A tyrosine on a loop, its ring offered to the binder beside a glycine, was the landmark of this site on a DUF1801 domain-containing protein from Comamonadaceae. Around it lay strands bearing aromatic and charged side chains, a helix and a glycine-rich loop. A 90-residue minibinder faced them with its second and third helices.

Target sequence: MAASKSKVDDFFNDLGLTAPEKHQVAVALRKEIKRQAKAAEERMMYGGVLYYLEESFCGIFSYKTHVTLEFSEGYRFDDKAGVLEGAGKYRRHIKFKQVPDIRDKHAAAYIEQAIKLVNS

Starting binder: LEELLAKIRGAIAFAEAIKRFDPGPAKSIDDIIEDLEDLEEKVLAVKASLGDKSSASKSAREFTLEQVRGRLSFMYPKLYEVLEDSIERQ

Computed backbone of the complex, before any changes:
């Protein structure tokens, strides 16, 4: 619904006003998620932006010094690059401080794994 | 605001207790504590700005509080996951 999308716009607008480098990171992550999952819905949840293909497969969150891409079942991923963080049993995330981190930490590969899991 | 601050401070105390119970995941717990301290800082900044009557400041305050409340609801499950994992390893 338009209200849910309106809150998502507020998230990105606020980030653009307060933290331009994090905004660039968040926008780039959003673009990659939409590229891989054109039908995905964006929802403002838990203080971040969650992405759904029936079920949630990832989320973008803003922290003081970085942006994260969160995966609720990230423990199941193939983490060859060693970039997944998280102490708990299931949840994993990747930290991004700048736009080149997106390529350097292979965000596209983890987004792809998340989509395959939620579709399986 | 005081209720929200109390909830954040309670979560920090809970995280510290987990760390004392099981020092193994201390670095990950320290990350969670830093995130909670950032939320606390945000609420304190909101509180400090209450005298600013501008529409922009009011909107920014409301947005910030919504973010903090949502993030707290996400942080507690993270802490419980760490505690559960720690118990299984004991």
């Amino acid at each position: 619904m338009a209200a849910s999308k309106s809150k998502v716009d507020d998230f990105f607008n606020d980030l653009g006003l307060t933290a331009p480098e994090k905004h660039q990171v968040a926008v780039a992550l959003r673009k990659e998620i939409k590229r891989q999952a054109k039908a995905a819905e964006e929802r403002m949840m838990y203080g971040g932006v969650l992405y759904y293909l029936e079920e949630s497969f990832c989320g973008i969150f803003s922290y003081k010094t970085h942006v994260t891409l969160e995966f609720s079942e990230g423990y199941r991923f193939d983490d060859k690059a060693g970039v997944l963080e998280g102490a708990g049993k299931y949840r994993r995330h990747i930290k991004f401080k700048q736009v080149p981190d997106i390529r350097d930490k292979h965000a596209a590969a983890y987004i792809e794994q998340a989509i395959k899991l939620v579709n399986s | 605001l005081e209720e929200l601050l109390a909830k954040i401070r309670g979560a920090i105390a809970f995280a510290e207790a987990i760390k004392r119970f099981d020092p193994g995941p201390a670095k990950s717990i320290d990350d969670i504590i830093e995130d909670l301290e950032d939320l606390e800082e945000k609420v304190l900044a909101v509180k400090a700005s209450l005298g600013d009557k501008s529409s922009a400041s009011k909107s920014a305050r409301e947005f910030t509080l919504e973010q903090v409340r949502g993030r707290l609801s996400f942080m507690y499950p993270k802490l419980y996951e760490v505690l559960e994992d720690s118990i299984e390893r004991q």

All structures and binding outcomes here were computational estimates, and none was measured. Each round edited the incumbent, the best design up to that point.

Round 1 tried p.Val82Trp in helix 3, and predicted binding was weaker. The valine had rested against target Ala87 in the glycine-rich loop, whereas the tryptophan variant could not be placed reliably. An indole may have been too large for a spot so near the loop. Valine stayed.

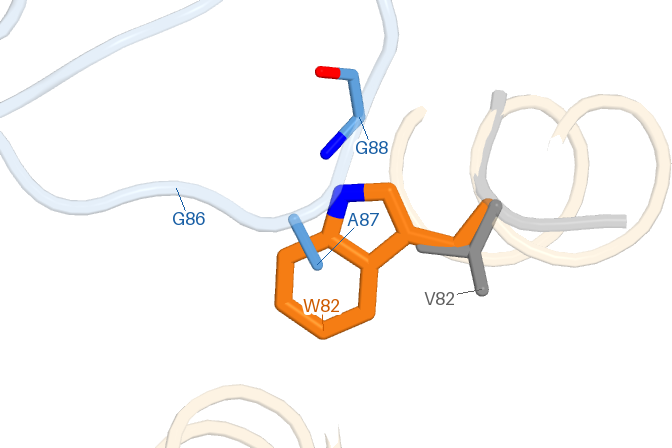
The p.Val82Trp edit beside target Gly86, Ala87 and Gly88, with the old side chain gray, the new one orange and target residues blue. These views use one predicted model apiece and draw its polar contacts as dashes; the text goes by what most predictions agree on, which may be fewer bonds.

In round 2, p.Asp85Tyr in helix 3 brought a predicted gain. The aspartate had only grazed target Ala87, but the tyrosine lay against target Gly88 and Lys89. Glycine leaves its backbone accessible to a flat ring, which plausibly helped. Binder Glu88 also gained packing on target Lys89, while binder Gln67 and Met75 lost theirs on target Gly47 and Tyr63, respectively. This variant became the incumbent.

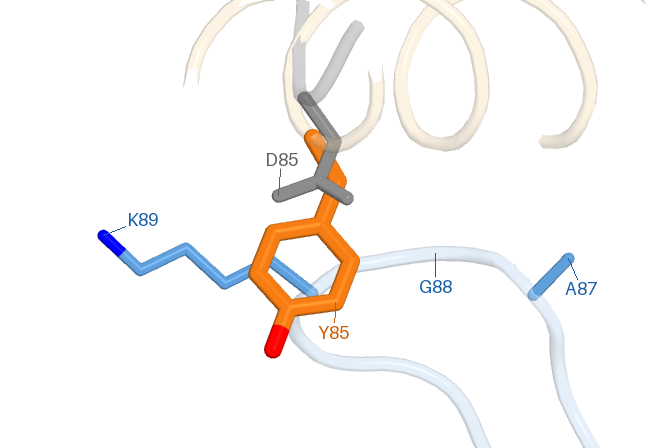
The p.Asp85Tyr edit with target Ala87, Gly88 and Lys89.

Round 3 combined p.Gly70Met+p.Glu81Tyr in helix 3 and was predicted to bind far worse. Binder Gly70 had brushed target Tyr46 and Gly47. Binder Glu81 had packed against target Gly88, Tyr90 and Arg91, hydrogen-bonding to the arginine's backbone. No dependable pose emerged, and either larger side chain could have been responsible. Both were dropped.

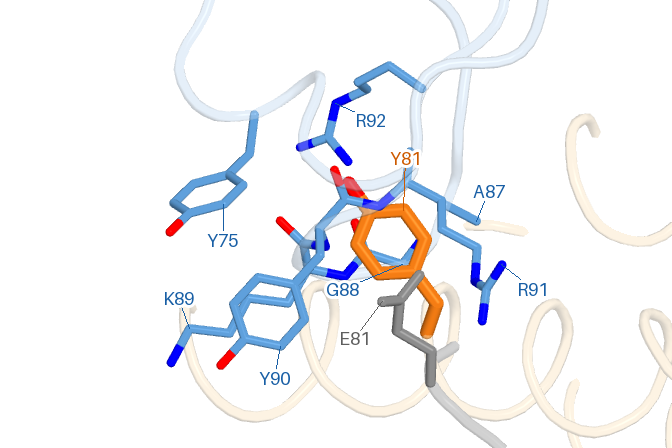
The p.Glu81Tyr edit overlaid on the earlier pose, near target Ala87 through Arg92.

Round 4, p.Phe63Tyr+p.Ser73Glu in helix 3, was predicted to be beneficial. Binder Phe63 had touched target Asp10 and Asp14, and its replacement kept only Asp14. At binder position 73, the longer glutamate packed against target Tyr46, which serine had scarcely reached. Covering that ring may have helped, but neither edit was tested alone. Both were carried forward.

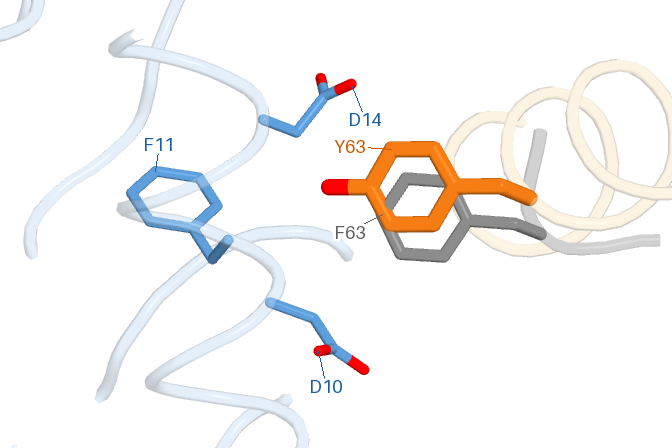
The p.Phe63Tyr edit with target Asp10, Phe11 and Asp14.

With p.Glu81Trp, round 5 produced a large predicted loss. The incumbent's glutamate had hydrogen-bonded to the backbone of target Tyr90 and Arg91 and formed a salt bridge with Arg91. Tryptophan has no carboxylate to do either job, a likely reason the variant lacked a credible pose. It was discarded.

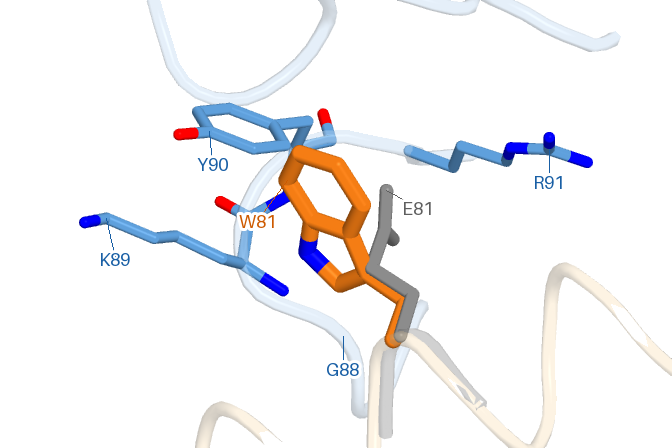
The p.Glu81Trp edit overlaid on the earlier pose, with target Gly88 through Arg91.

Round 6 made p.Phe74Lys in helix 3, and predicted binding was much weaker. The phenylalanine had nestled against target Tyr46, Phe61 and Glu70; with lysine, the binder's placement was uncertain. Putting a charge into this largely aromatic patch probably sacrificed ring packing and cost the amine its water. Phenylalanine remained.

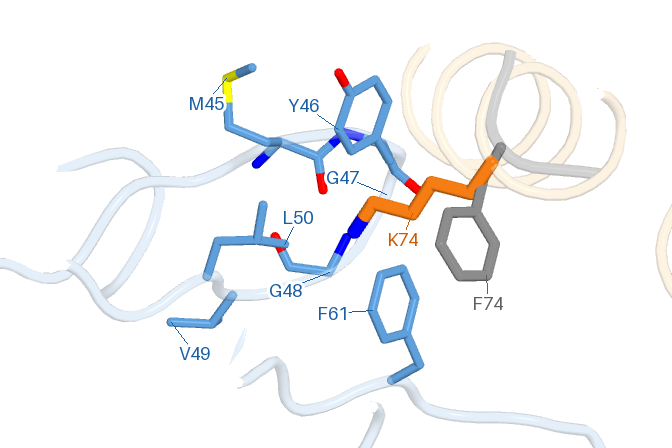
The p.Phe74Lys edit overlaid on the earlier pose, with target residues including Tyr46 and Phe61.

Round 7's p.Asp31His, in helix 2, was predicted to be strongly deleterious. The aspartate had paired with target Lys95 while sitting near the like-charged target Glu85. Mostly neutral histidine should ease that repulsion, yet no reliable complex resulted, suggesting that the salt bridge mattered more. The incumbent stood.

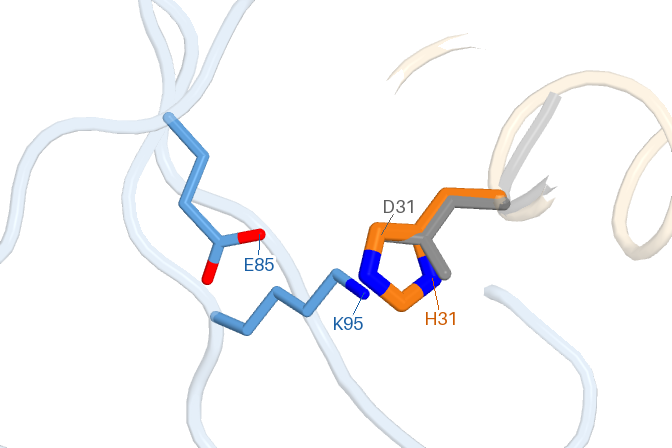
The p.Asp31His edit overlaid on the earlier pose, with target Glu85 and Lys95.

In round 8, p.Arg71Gln in helix 3 scored above the incumbent. Arginine had hydrogen-bonded to the backbone of target Gly47 and Ser62 and leaned on target Phe61. Glutamine kept the Ser62 bond, its own backbone bonded to that of target Tyr46, and binder Met75 regained contact with target Tyr63. A shorter, neutral donor may have let the helix settle more comfortably. The edit was kept.

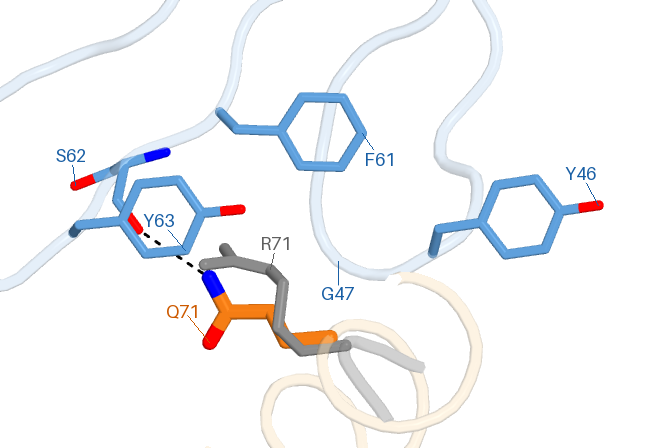
The p.Arg71Gln edit with target Tyr46, Gly47, Phe61, Ser62 and Tyr63.

Round 9 tested p.Phe74Leu, which was predicted to bind far worse and was rejected. The ring's contacts with target Tyr46, Phe61 and Glu70 gave way to an uncertain pose. Since both leucine and lysine fared badly, the patch appeared to need a broad aromatic face, beyond mere hydrophobicity.

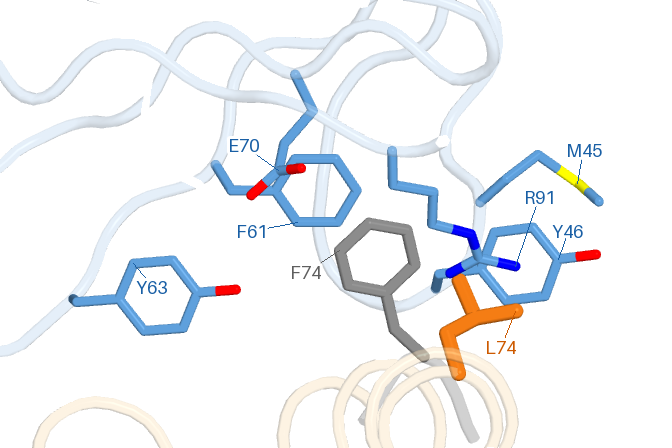
The p.Phe74Leu edit overlaid on the earlier pose, with target residues including Tyr46, Phe61 and Glu70.

Round 10 applied p.Glu81Tyr alone, for a large predicted loss. Glutamate had been hydrogen-bonding to the backbone of target Lys89, Tyr90 and Arg91, and the tyrosine variant found no convincing placement. This edit could therefore have sufficed to sink round 3, leaving the methionine's effect unknown. Glutamate stayed.

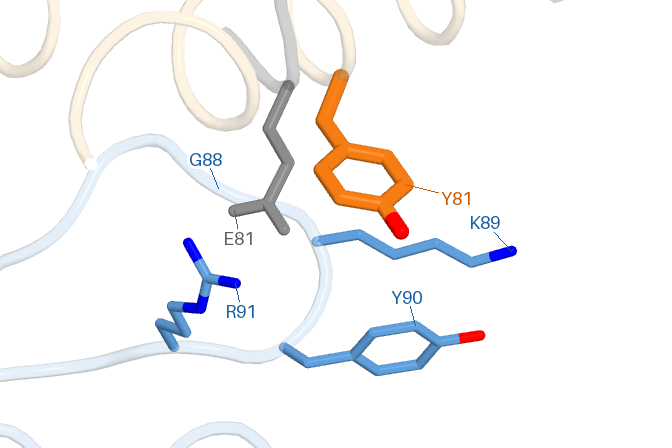
The p.Glu81Tyr edit with target Gly88 through Arg91.

For p.Asp31Tyr in round 11, predicted binding was much weaker. Like histidine, tyrosine removed the negative charge facing target Lys95 and left the pose in doubt. Both replacements were also bulkier, so charge and size could not be separated. Aspartate was retained.

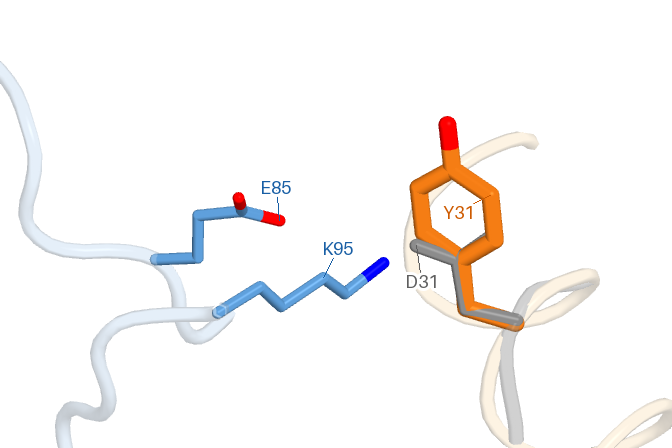
The p.Asp31Tyr edit overlaid on the earlier pose, with target Glu85 and Lys95.

Round 12's p.Glu81Arg scored far below the incumbent and was set aside. Where glutamate had gripped the target's glycine-rich loop, arginine made no lasting contact, and the binder sat differently. The edit replaced a hydrogen-bond acceptor with a positive donor, probably a poor match near target Lys89 and Arg91.

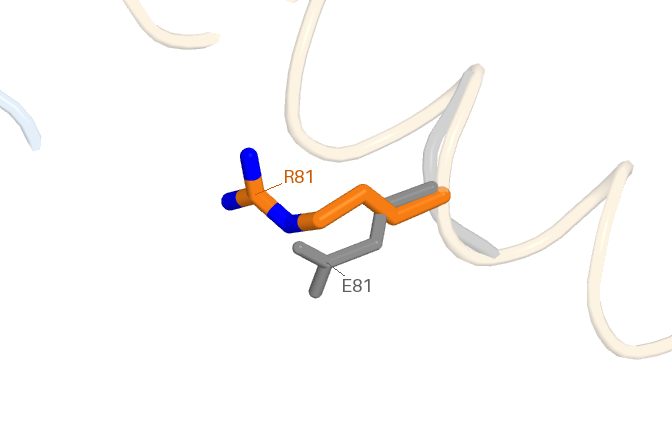
The p.Glu81Arg edit with the old binder overlaid on the new pose and no target residue near enough to draw.

Round 13 tried the reversal p.Tyr85Asp, which was predicted to be strongly deleterious. Packing against target Gly88 and Lys89 dwindled to glancing contact with target Ala87 and Lys89. This supported the reading of round 2, that covering the loop was useful. Tyrosine stayed.

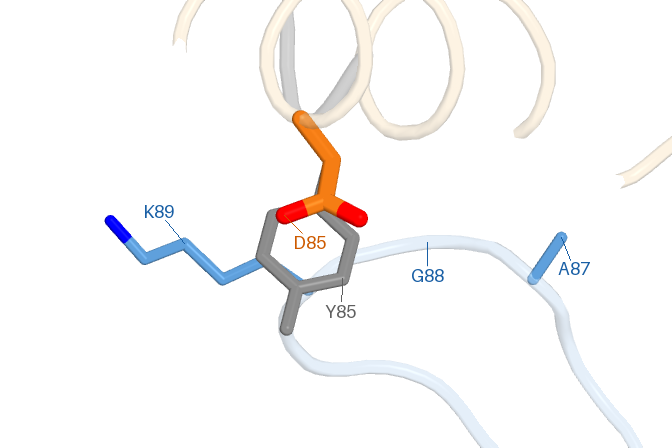
The p.Tyr85Asp edit with target Ala87, Gly88 and Lys89.

In round 14, p.Tyr85Leu gave a predicted loss, milder than aspartate's. Leucine still lay against target Gly88 and Lys89, and binder Glu81 regained its salt bridge with target Arg91. The contacts alone did not explain the loss, though a flat ring may have fitted the loop better. The incumbent was unchanged.

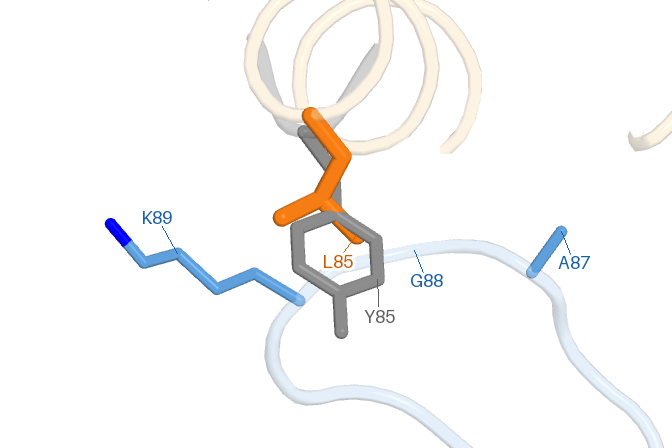
The p.Tyr85Leu edit with target Ala87, Gly88 and Lys89.

Round 15 introduced p.Asp35Ile in helix 2, and predicted binding was much stronger. Both side chains packed against target Tyr63, which binder Gln71 now touched too. The likely difference was chemical: a carboxylate is costly to strip of water beside a ring, whereas a branched hydrocarbon benefits from burial. This variant took over as incumbent.

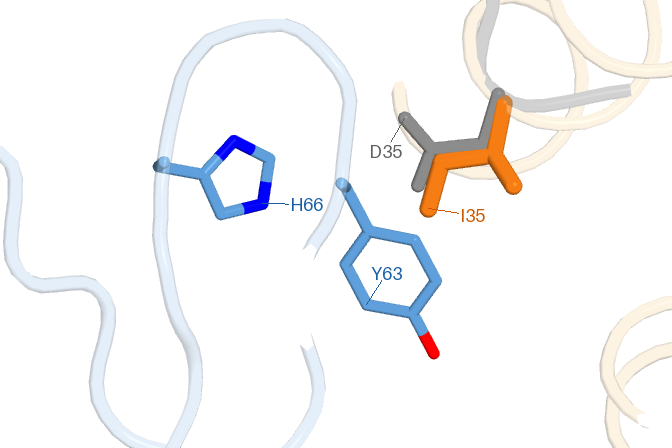
The p.Asp35Ile edit with target Tyr63 and His66.

Round 16 repeated p.Glu81Arg on this background, and it was again predicted to bind far worse. Glutamate had bonded to the backbone of target Tyr90 and Arg91, while arginine yielded no trustworthy pose. The gain in helix 2 evidently could not compensate, and the edit was dropped.

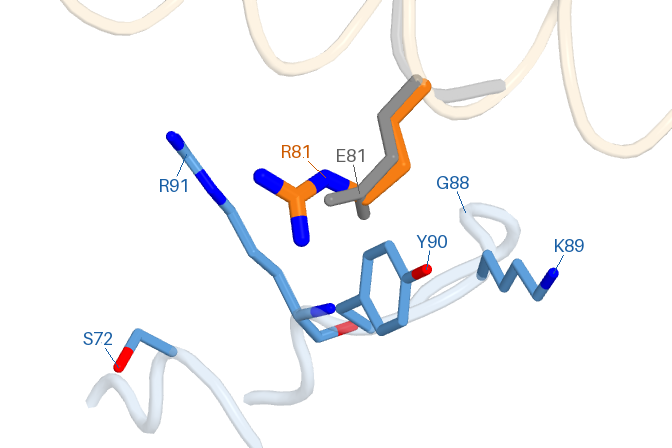
The p.Glu81Arg edit overlaid on the earlier pose, with target Ser72 and Gly88 through Arg91.

Round 17, p.Pro77Leu in helix 3, brought a predicted gain and was kept. Proline had only skimmed target Arg91, and leucine just grazed target Tyr46 and Arg91, so the benefit was probably indirect, perhaps from replacing a residue that strains helices. Binder Phe74 and Lys78 gained packing on target Arg91, and binder Asp38 formed a salt bridge with target Lys64. Meanwhile, binder Glu81 lost its packing on target Gly88 and Tyr90 and its bond to the Arg91 backbone.

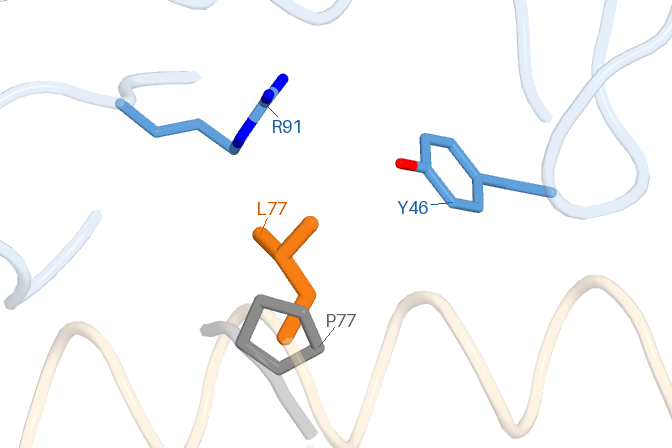
The p.Pro77Leu edit with target Tyr46 and Arg91.

The best design overall carried p.Asp35Ile+p.Phe63Tyr+p.Arg71Gln+p.Ser73Glu+p.Pro77Leu+p.Asp85Tyr. It was predicted to bind far better than the start, with a confidently modelled interface.

Final binder: LEELLAKIRGAIAFAEAIKRFDPGPAKSIDDIIEILEDLEEKVLAVKASLGDKSSASKSAREYTLEQVRGQLEFMYLKLYEVLEYSIERQ

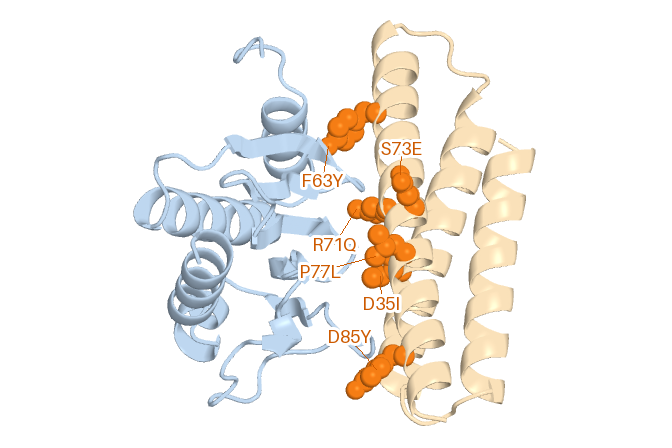
The whole final complex, with the target pale blue, the binder pale orange and side chains that differ from the start as orange spheres.

Against this target, the predictions favored a binder with Phe74 against target Tyr46 and Phe61, nonpolar Ile35 on target Tyr63, and Tyr85 along target Gly88 and Lys89. They preferred binder Gln71 for hydrogen bonding to the target backbone and helix-friendly Leu77 over proline. Binder Tyr63 and Glu73 were supported only as a pair.

The predictions also favored keeping acids at binder position 31, opposite target Lys95, and at position 81, although the latter's contacts faded in the final model and it was not retested there. They disfavored rings at binder position 31, rings or arginine at 81, tryptophan at 82, and giving up the aromatic side chain at 74 or 85.